# Designing a minibinder against DNA-3-methyladenine glycosylase I

The target was DNA-3-methyladenine glycosylase I from the Terrabacteria group, possibly a single domain of it. Enzymes of this family remove alkylated bases from DNA. The site considered here was a patch of surface loops and neighboring helices, and the binder was a helical protein of 69 residues.

Target sequence: MIVPKIGLMHDHQQPAKPEALSGYLEALARVVFSTGISWRVVDAKWPSIQAAYQGFDPARVAGMDDDGLDRLMADTRVIRNRRKLEAIRSNAARMLELDAENGGFDRYLDRLGDYDATRKDLHKQFAFVGDSGAWLFLWMVGRSVPPHDPGG

Starting binder: MFSEEEIKFFEENKEKFKEKLGELVKKFPSDEEFMKFVLENSGNYKDYKENLEDFLDNQKQLAEEKFAQ

Predicted starting complex, target first:
């Protein structure tokens, strides 16, 4: 998945809905890695992060053992923050549960209602997902979001 | 350009940034250039306010990468 640069996000065409759960997980991982780091830095590293996660297969990510996390922590191509790497693993596991419980992750999202309800549930279900993260996640996966104020 | 709140946050935590980065701080030409590096690599202000240790770890990694080249 190609994520636009922060400086161009308002002018960039919204991505289409992902074709597989791995696309949802990749978008969510982008949100996690971007917490407390500029979008420019995350964007520059994203091809390497994508390679390191081998396409973000949810079962593989959720099932990663501590040796796998240790290998990522030693990989200078990624953002080496242990808490974020652990969060991505637990978020993958949660995403698989929601996918199974609702007959599809897109169906889980469909049943949540309006944006405010969806944002609140994403914050509840996933680590490192705040207001800005929920907005970006939904935008990246082709969902309706309120207008974003560029701040100037 | 950085907000007054961002600059104040940096100044209030400058010693923690210096302690975390150690010898890497000396590779910056000035405190101003150090501040610019930290704030330019930062995300949403609220994110690093709530997660200071994660933020410090990220900044150390980025500084290491900057001076390894």
């Amino acid at each position: 998945m190609i994520v636009p640069k922060i400086g161009l996000m308002h002018d960039h065409q919204q991505p289409a809905k992902p074709e597989a759960l791995s696309g949802y997980l990749e978008a969510l991982a982008r949100v996690v890695f971007s917490t407390g780091i500029s979008w420019r830095v995350v964007d520059a590293k994203w091809p390497s992060i994508q390679a390191a996660y081998q396409g973000f297969d949810p079962a593989r990510v959720a099932g990663m053992d501590d040796d796998g996390l240790d290998r990522l922590m030693a990989d200078t191509r990624v953002i080496r923050n242990r808490r974020k790497l652990e969060a991505i693993r637990s978020n993958a596991a949660r995403m698989l549960e929601l996918d199974a419980e609702n007959g599809g992750f897109d169906r889980y999202l469909d049943r949540l209602g309006d944006y405010d309800a969806t944002r609140k549930d994403l914050h509840k279900q996933f680590a490192f997902v705040g207001d800005s993260g929920a907005w970006l996640f939904l935008w990246m996966v082709g969902r309706s979001v309120p207008p974003h104020d560029p701040g100037g | 350009m950085f907000s007054e709140e961002e600059i104040k946050f940096f100044e209030e935590n400058k010693e923690k940034f210096k302690e975390k980065l150690g010898e890497l701080v000396k590779k910056f030409p000035s405190d101003e250039e150090f501040m610019k590096f930290v704030l330019e690599n930062s995300g949403n202000y609220k994110d690093y306010k709530e997660n200071l240790e994660d933020f410090l770890d990220n900044q150390k990694q980025l500084a290491e990468e900057k001076f390894a080249q």

All structures and binding outcomes here were computed, and none was measured. Each variant was made from the best design so far, called the baseline, and compared with it. Mutations always refer to the binder.

## Helices 3 to 5 of the binder

The starting design could not be placed reliably on the target, so none of its residues had known contacts. Variant 1, D47R+D54S+F55L+E64Q, removed acids from helices 4 and 5 and shrank an aromatic side chain. Predicted binding was weaker. The placement stayed uncertain, leaving no contacts to explain the decline.

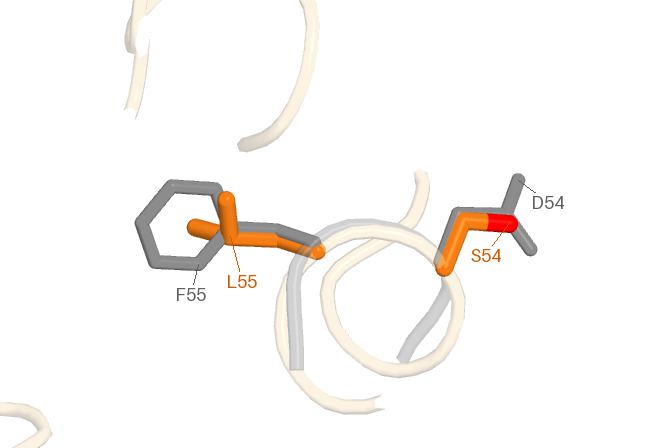
D54S and F55L with the old binder laid onto the new pose and no target residue near enough to draw; close-ups show old side chains in gray, new ones in orange and target residues in blue. In every panel, a dashed line is a polar contact in that particular model; the discussion ignores those that don't recur across predictions.

Variant 2, D47R+D54I+E64R+E65D, changed acidic positions in the same helices. The combination was expected to hurt, and it too lacked a dependable binding mode. Both variants made the binder less negative, a possible handicap at a site rich in arginine and lysine.

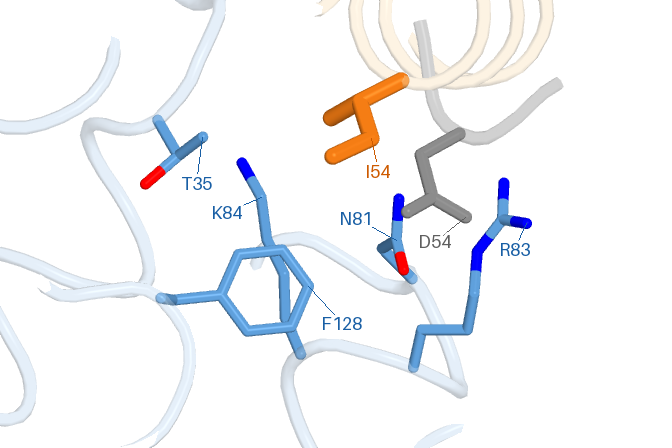
D54I with target T35, N81, R83, K84 and F128.

In variant 3, N41F+D47Y put aromatic rings in place of polar side chains in helices 3 and 4. Predicted binding weakened, and the added bulk brought no defined interface.

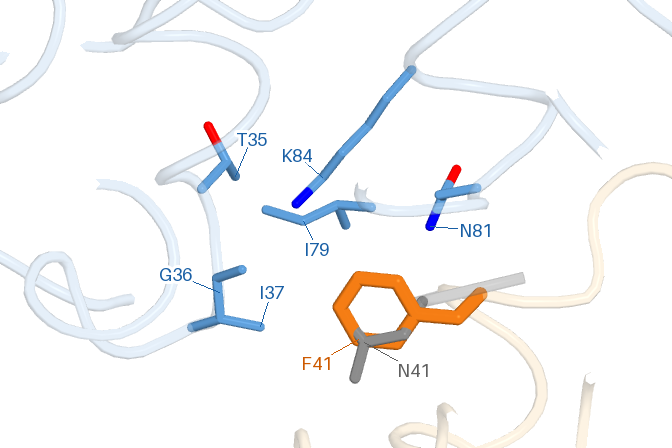
N41F with target residues including G36, I37 and N81, the old binder laid onto the new pose.

Variant 4, N41Q+S42H+D54W+E64W, enlarged side chains in helix 3, the following loop and helix 5. It also fell below the baseline in predicted binding. With the binder still unplaced, no individual mutation could be blamed.

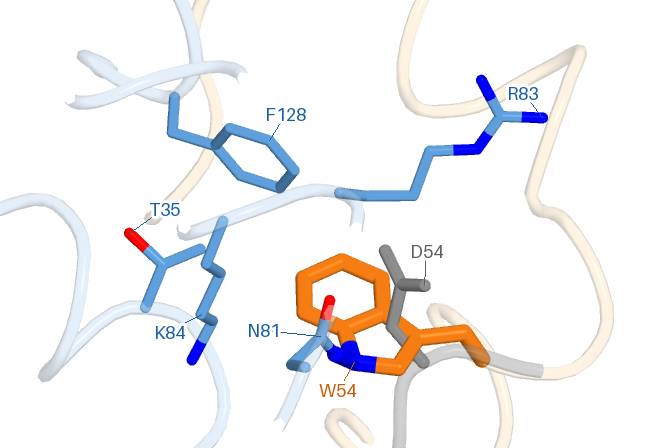
D54W with target T35, N81, R83, K84 and F128.

## The connecting loops and helix 5

Variant 5 carried only N51S, in the loop before helix 5. Predicted binding was essentially unchanged. Exchanging one small polar residue for another did not settle the binder's position.

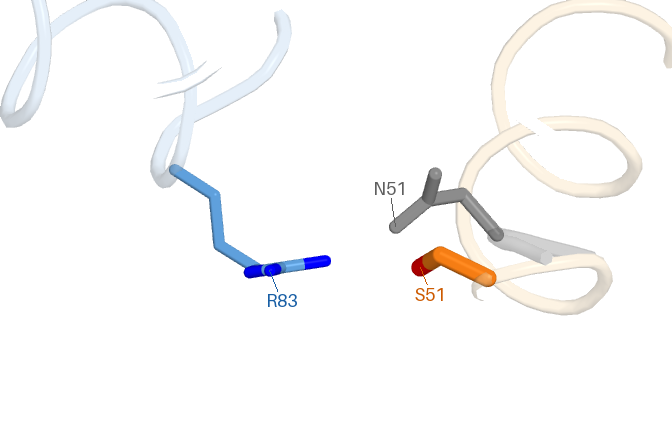
N51S with target R83.

Variant 6, N41L+G43R+E64I+E65D, altered the end of helix 3, the adjoining loop and the far part of helix 5. These mutations were expected to hurt. Losing glycine may have restricted the loop, but there was no reliable complex to support that idea.

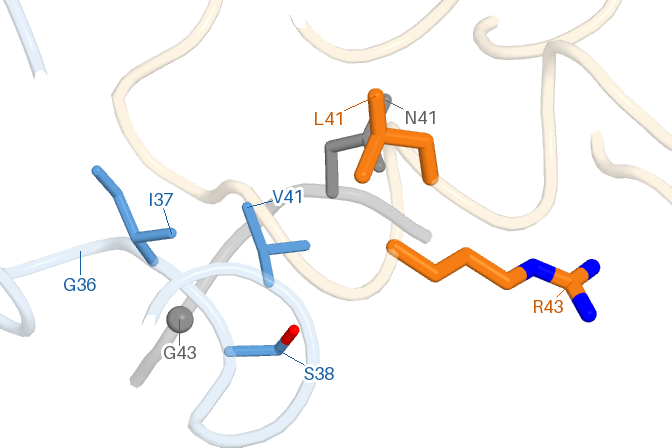
N41L and G43R with target G36, I37, S38 and V41.

D57E, in variant 7, lengthened an acid in helix 5 by one carbon. It made no appreciable difference to predicted binding, and the placement remained unresolved.

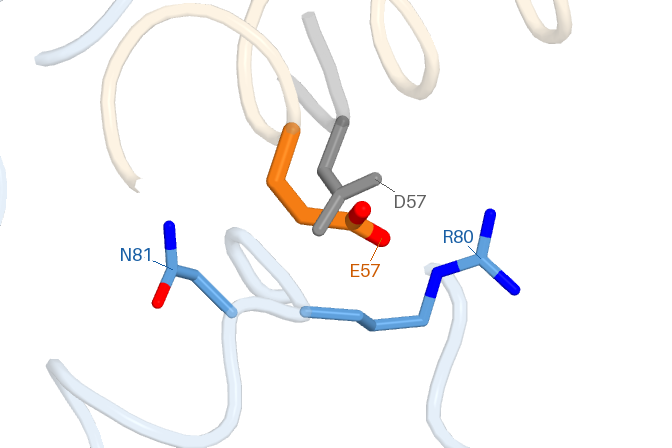
D57E with target R80 and N81.

Variant 8, D54H+L62T, replaced an acid and a hydrophobic residue in helix 5. Predicted binding was weaker, again without trustworthy contacts. Every variant that replaced D54 had now lost ground, though always with other mutations present.

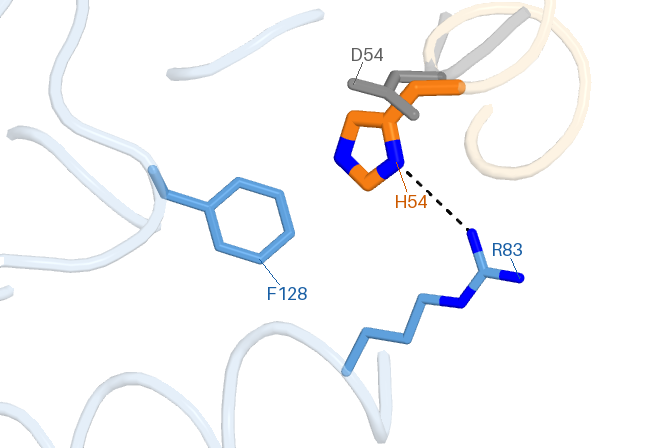
D54H with target R83 and F128, the old binder laid onto the new pose.

Variant 9 made the single mutation E65T near the end of helix 5. It was expected to hurt. No firm binding mode emerged, but threonine lacks glutamate's charge and reach and is less suited to a helix, any of which could have mattered.

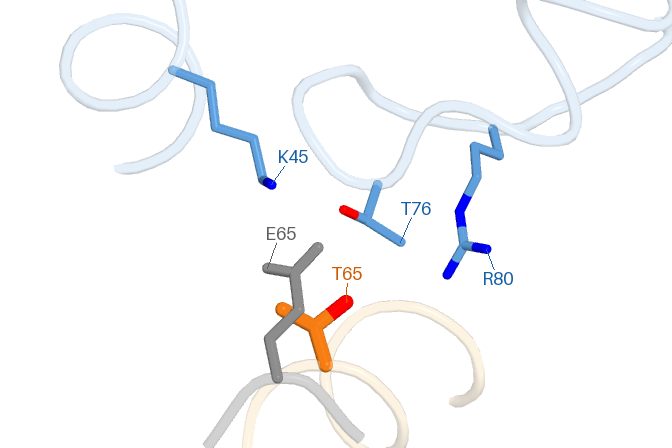
E65T with target K45, T76 and R80.

In variant 10, N41M+Q61D replaced amide side chains in helices 3 and 5. Predicted binding declined, and the orientation stayed uncertain. Adding negative charge was evidently no guarantee of improvement, and the starting design remained the baseline.

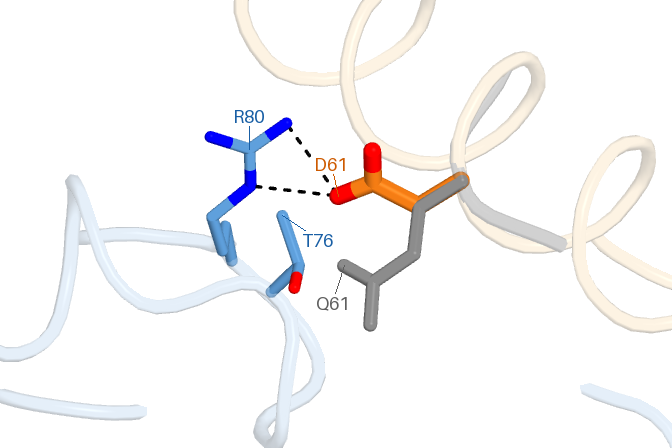
Q61D with target T76 and R80, the old binder laid onto the new pose.

## The middle of helix 5

Variant 11, F55S+N58D, changed residues about one helical turn apart, neither with known contacts. Predicted binding was far stronger, and this variant became the baseline. The binder now had a well-defined position. Its S55 rested against target G36 and hydrogen-bonded to that residue's backbone. D58 lay against target I37, hydrogen-bonded to N81 and formed a salt bridge with K84. A short acid that could engage both an amide and a lysine plausibly anchored the helix, although the two mutations were not tested separately.

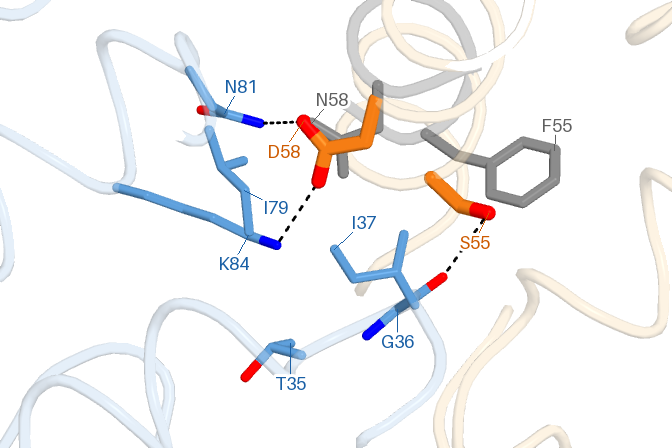
N58D and F55S with target residues including G36, I37, N81 and K84.

Variant 12, S55R, replaced the serine that touched and hydrogen-bonded to target G36. Predicted binding held about level, so serine stayed. Arginine kept the contact with G36 without the hydrogen bond, while binder Q61 traded a hydrogen bond to target R80 for one to the V78 backbone. The serine's bond therefore appeared dispensable.

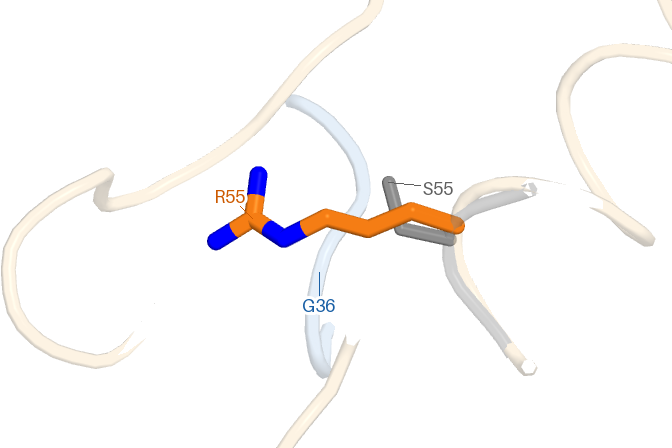
S55R with target G36.

Variant 13, D58T+E65D, altered the aspartate that engaged target I37, N81 and K84, and the glutamate that paired with target K45 and R80. The pair was expected to hurt. T58 kept only the I37 contact, and the shorter D65 reached R80 but not K45. Binder S55 and Q61 also lost their packing against target G36 and I79, respectively. The missing charge pairs probably loosened the helix, but the cost could not be divided between the mutations.

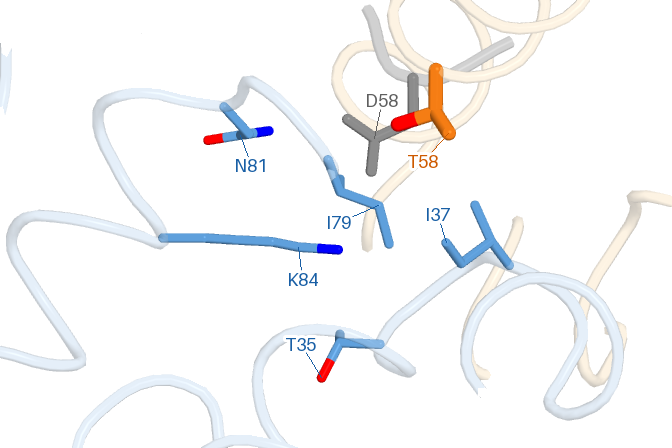
D58T with target T35, I37, I79, N81 and K84.

## Helix 4 and its flanking segments

Variant 14, S42F, changed a loop residue whose backbone hydrogen-bonded to the backbone of target S38. The effect on predicted binding was negligible, and the baseline stood. F42 only grazed target G36, I37 and S38, and the backbone bond was gone. Binder Q61 made the same switch toward V78 as in variant 12. The ring apparently found no pocket to fill.

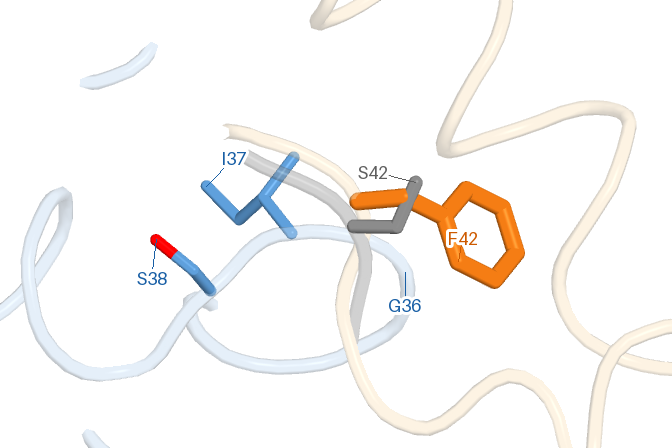
S42F with target G36, I37 and S38.

Y48R, in variant 15, replaced a helix 4 tyrosine that had no persistent contact with the target. Predicted binding became much stronger, and the mutation was carried forward. R48 had no persistent contact either, but its surroundings changed. Binder D47 gained a hydrogen bond to the target G36 backbone, D58 gained contact with target I79, and Q61 again swapped a bond to R80 for one to the V78 backbone. The arginine may have acted indirectly, by changing how helix 4 sat within the binder. The Q61 switch alone was an unlikely cause, having also occurred in neutral variants.

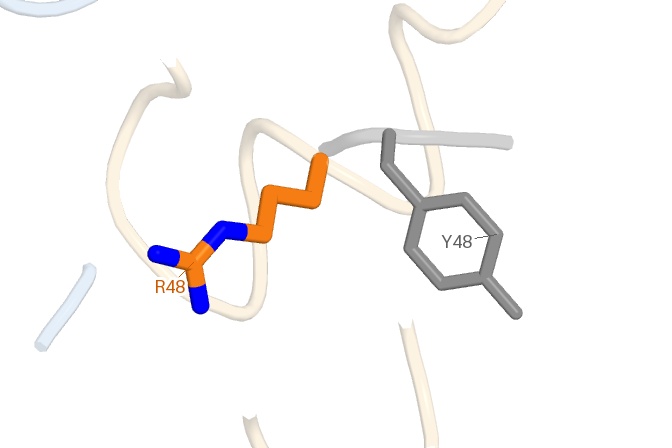
Y48R, with no target residue near enough to draw.

## The polar contacts of helices 3 to 5

Variant 16, D57Q+Q61E, moved a negative charge along helix 5. D57 had formed a salt bridge with target R83, while Q61 lay against I79 and R80 and hydrogen-bonded to the backbones of V78 and R80. Predicted binding was weaker. Q57 touched N81 and bonded to the R80 backbone, and E61 formed a salt bridge with R80 but lost the backbone bonds and the I79 contact. Binder E53 also lost its hold on target R83, and D54 its contact with K84. The new charge pair seemingly did not repay these losses. Unlike glutamine, a charged glutamate side chain cannot donate a hydrogen bond to a backbone carbonyl, and neither could the aspartate in variant 10.

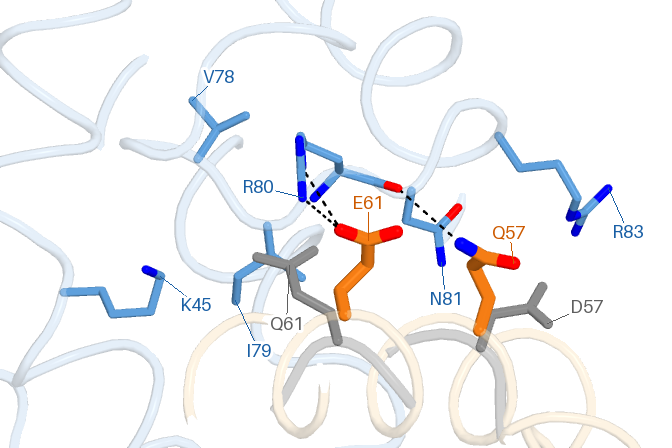
Q61E and D57Q with target residues including V78, I79, R80, N81 and R83.

In variant 17, D47S+D58K replaced the aspartate bonded to the target G36 backbone and the one engaging I37, I79, N81 and K84. This was expected to hurt badly. The binder could no longer be placed reliably. A lysine facing target K84 would turn attraction into repulsion, a likely cause, though D47S may have contributed.

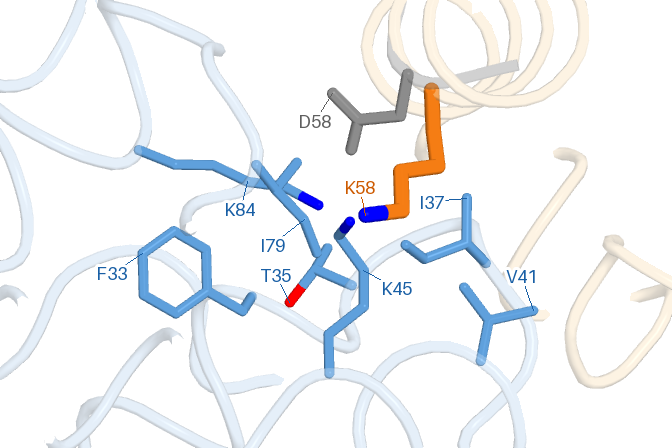
D58K with target residues including I37, I79 and K84, the variant laid onto the baseline's pose.

Variant 18 combined N41V+G43L+K46L+E65D. Binder N41 had touched target V41 and made a backbone-to-backbone hydrogen bond with S38, and G43 had brushed G36, I37 and S38. K46 had rested on target G151, and E65 had paired with K45. Predicted binding fell sharply, and the defined placement disappeared. Branched side chains may have distorted the binder's backbone near S38, while the shorter acid may have missed K45, as in variant 13.

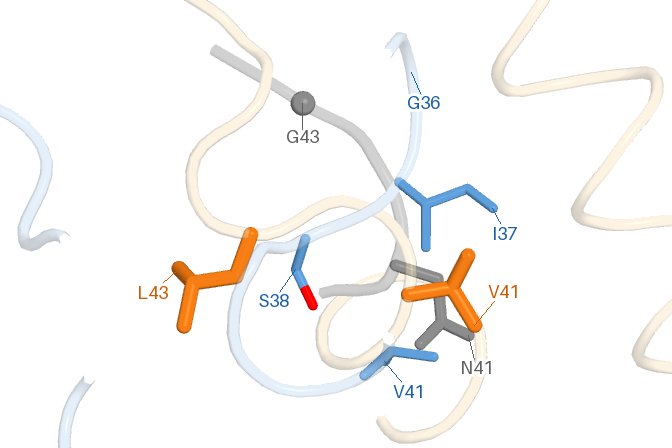
N41V and G43L with target G36, I37, S38 and V41.

Variant 19 was M35K+S55F+D57E+Q59I. Binder M35 had no lasting target contact, S55 touched and hydrogen-bonded to G36, D57 paired with R83, and Q59 grazed I37. The combination was expected to help, and it became the baseline. F55 lay against both G36 and I37, whereas K35 and I59 made no lasting contact and E57 only brushed R80 and N81. Binder G43 gained a backbone-to-backbone bond with target G36, N44 met S132, and D47 met T35 while losing its bond to G36. The salt bridges from positions 53 and 57 to target R83 were lost.

Better coverage of the target's G36 loop may have outweighed those losses, but no mutation could be credited alone. The return of the original phenylalanine also suggested that N58D had been the more important part of variant 11.

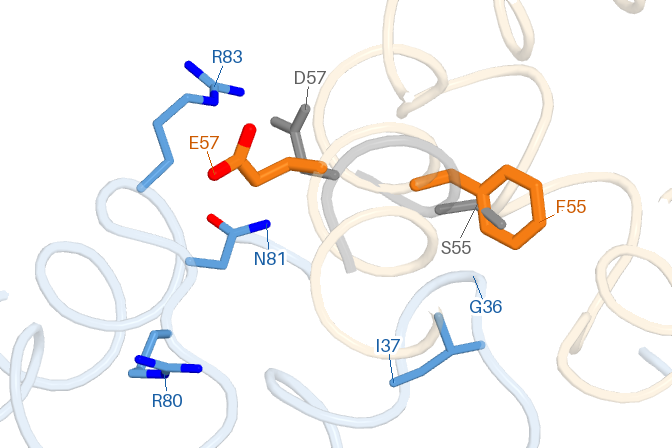
S55F and D57E with target G36, I37, R80, N81 and R83.

## The whole interface

Variant 19 was the best design overall, with far stronger predicted binding than the start and a confidently modelled interface. It differed from the start by M35K+Y48R+D57E+N58D+Q59I.

Final binder: MFSEEEIKFFEENKEKFKEKLGELVKKFPSDEEFKKFVLENSGNYKDRKENLEDFLEDIKQLAEEKFAQ

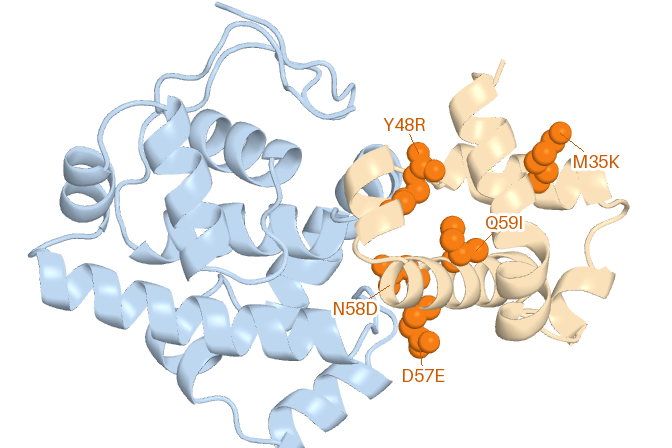
The final complex, with the target in pale blue, the binder in pale orange and side chains that differ from the start as orange spheres.

The predictions favored a helix 5 that presented acids to the target's basic residues. Binder D58 paired with K84 and D54 with R83, both hydrogen-bonded to N81, and E65 reached K45. Between them, the neutral amide of Q61 suited the backbones of target V78 and R80. Nonpolar contact came from binder F55 on G36 and I37 and from L62 on V41, although position 55 also tolerated serine and arginine.

Along the target's T35 to S38 loop, the favored binder offered backbone hydrogen bonds from N41 and G43, with D47 and N51 resting on T35. Binder K46 paired with target D131. Arginine was preferred to tyrosine at position 48, even before it came to touch G36 in the final model.

The predictions argued against shortening or neutralizing E65. More tentatively, since these mutations came in combinations, they argued against replacing D54 or D58, especially with a positive charge at 58, putting an acid at 61, or introducing hydrophobic or bulky side chains at 41 and 43.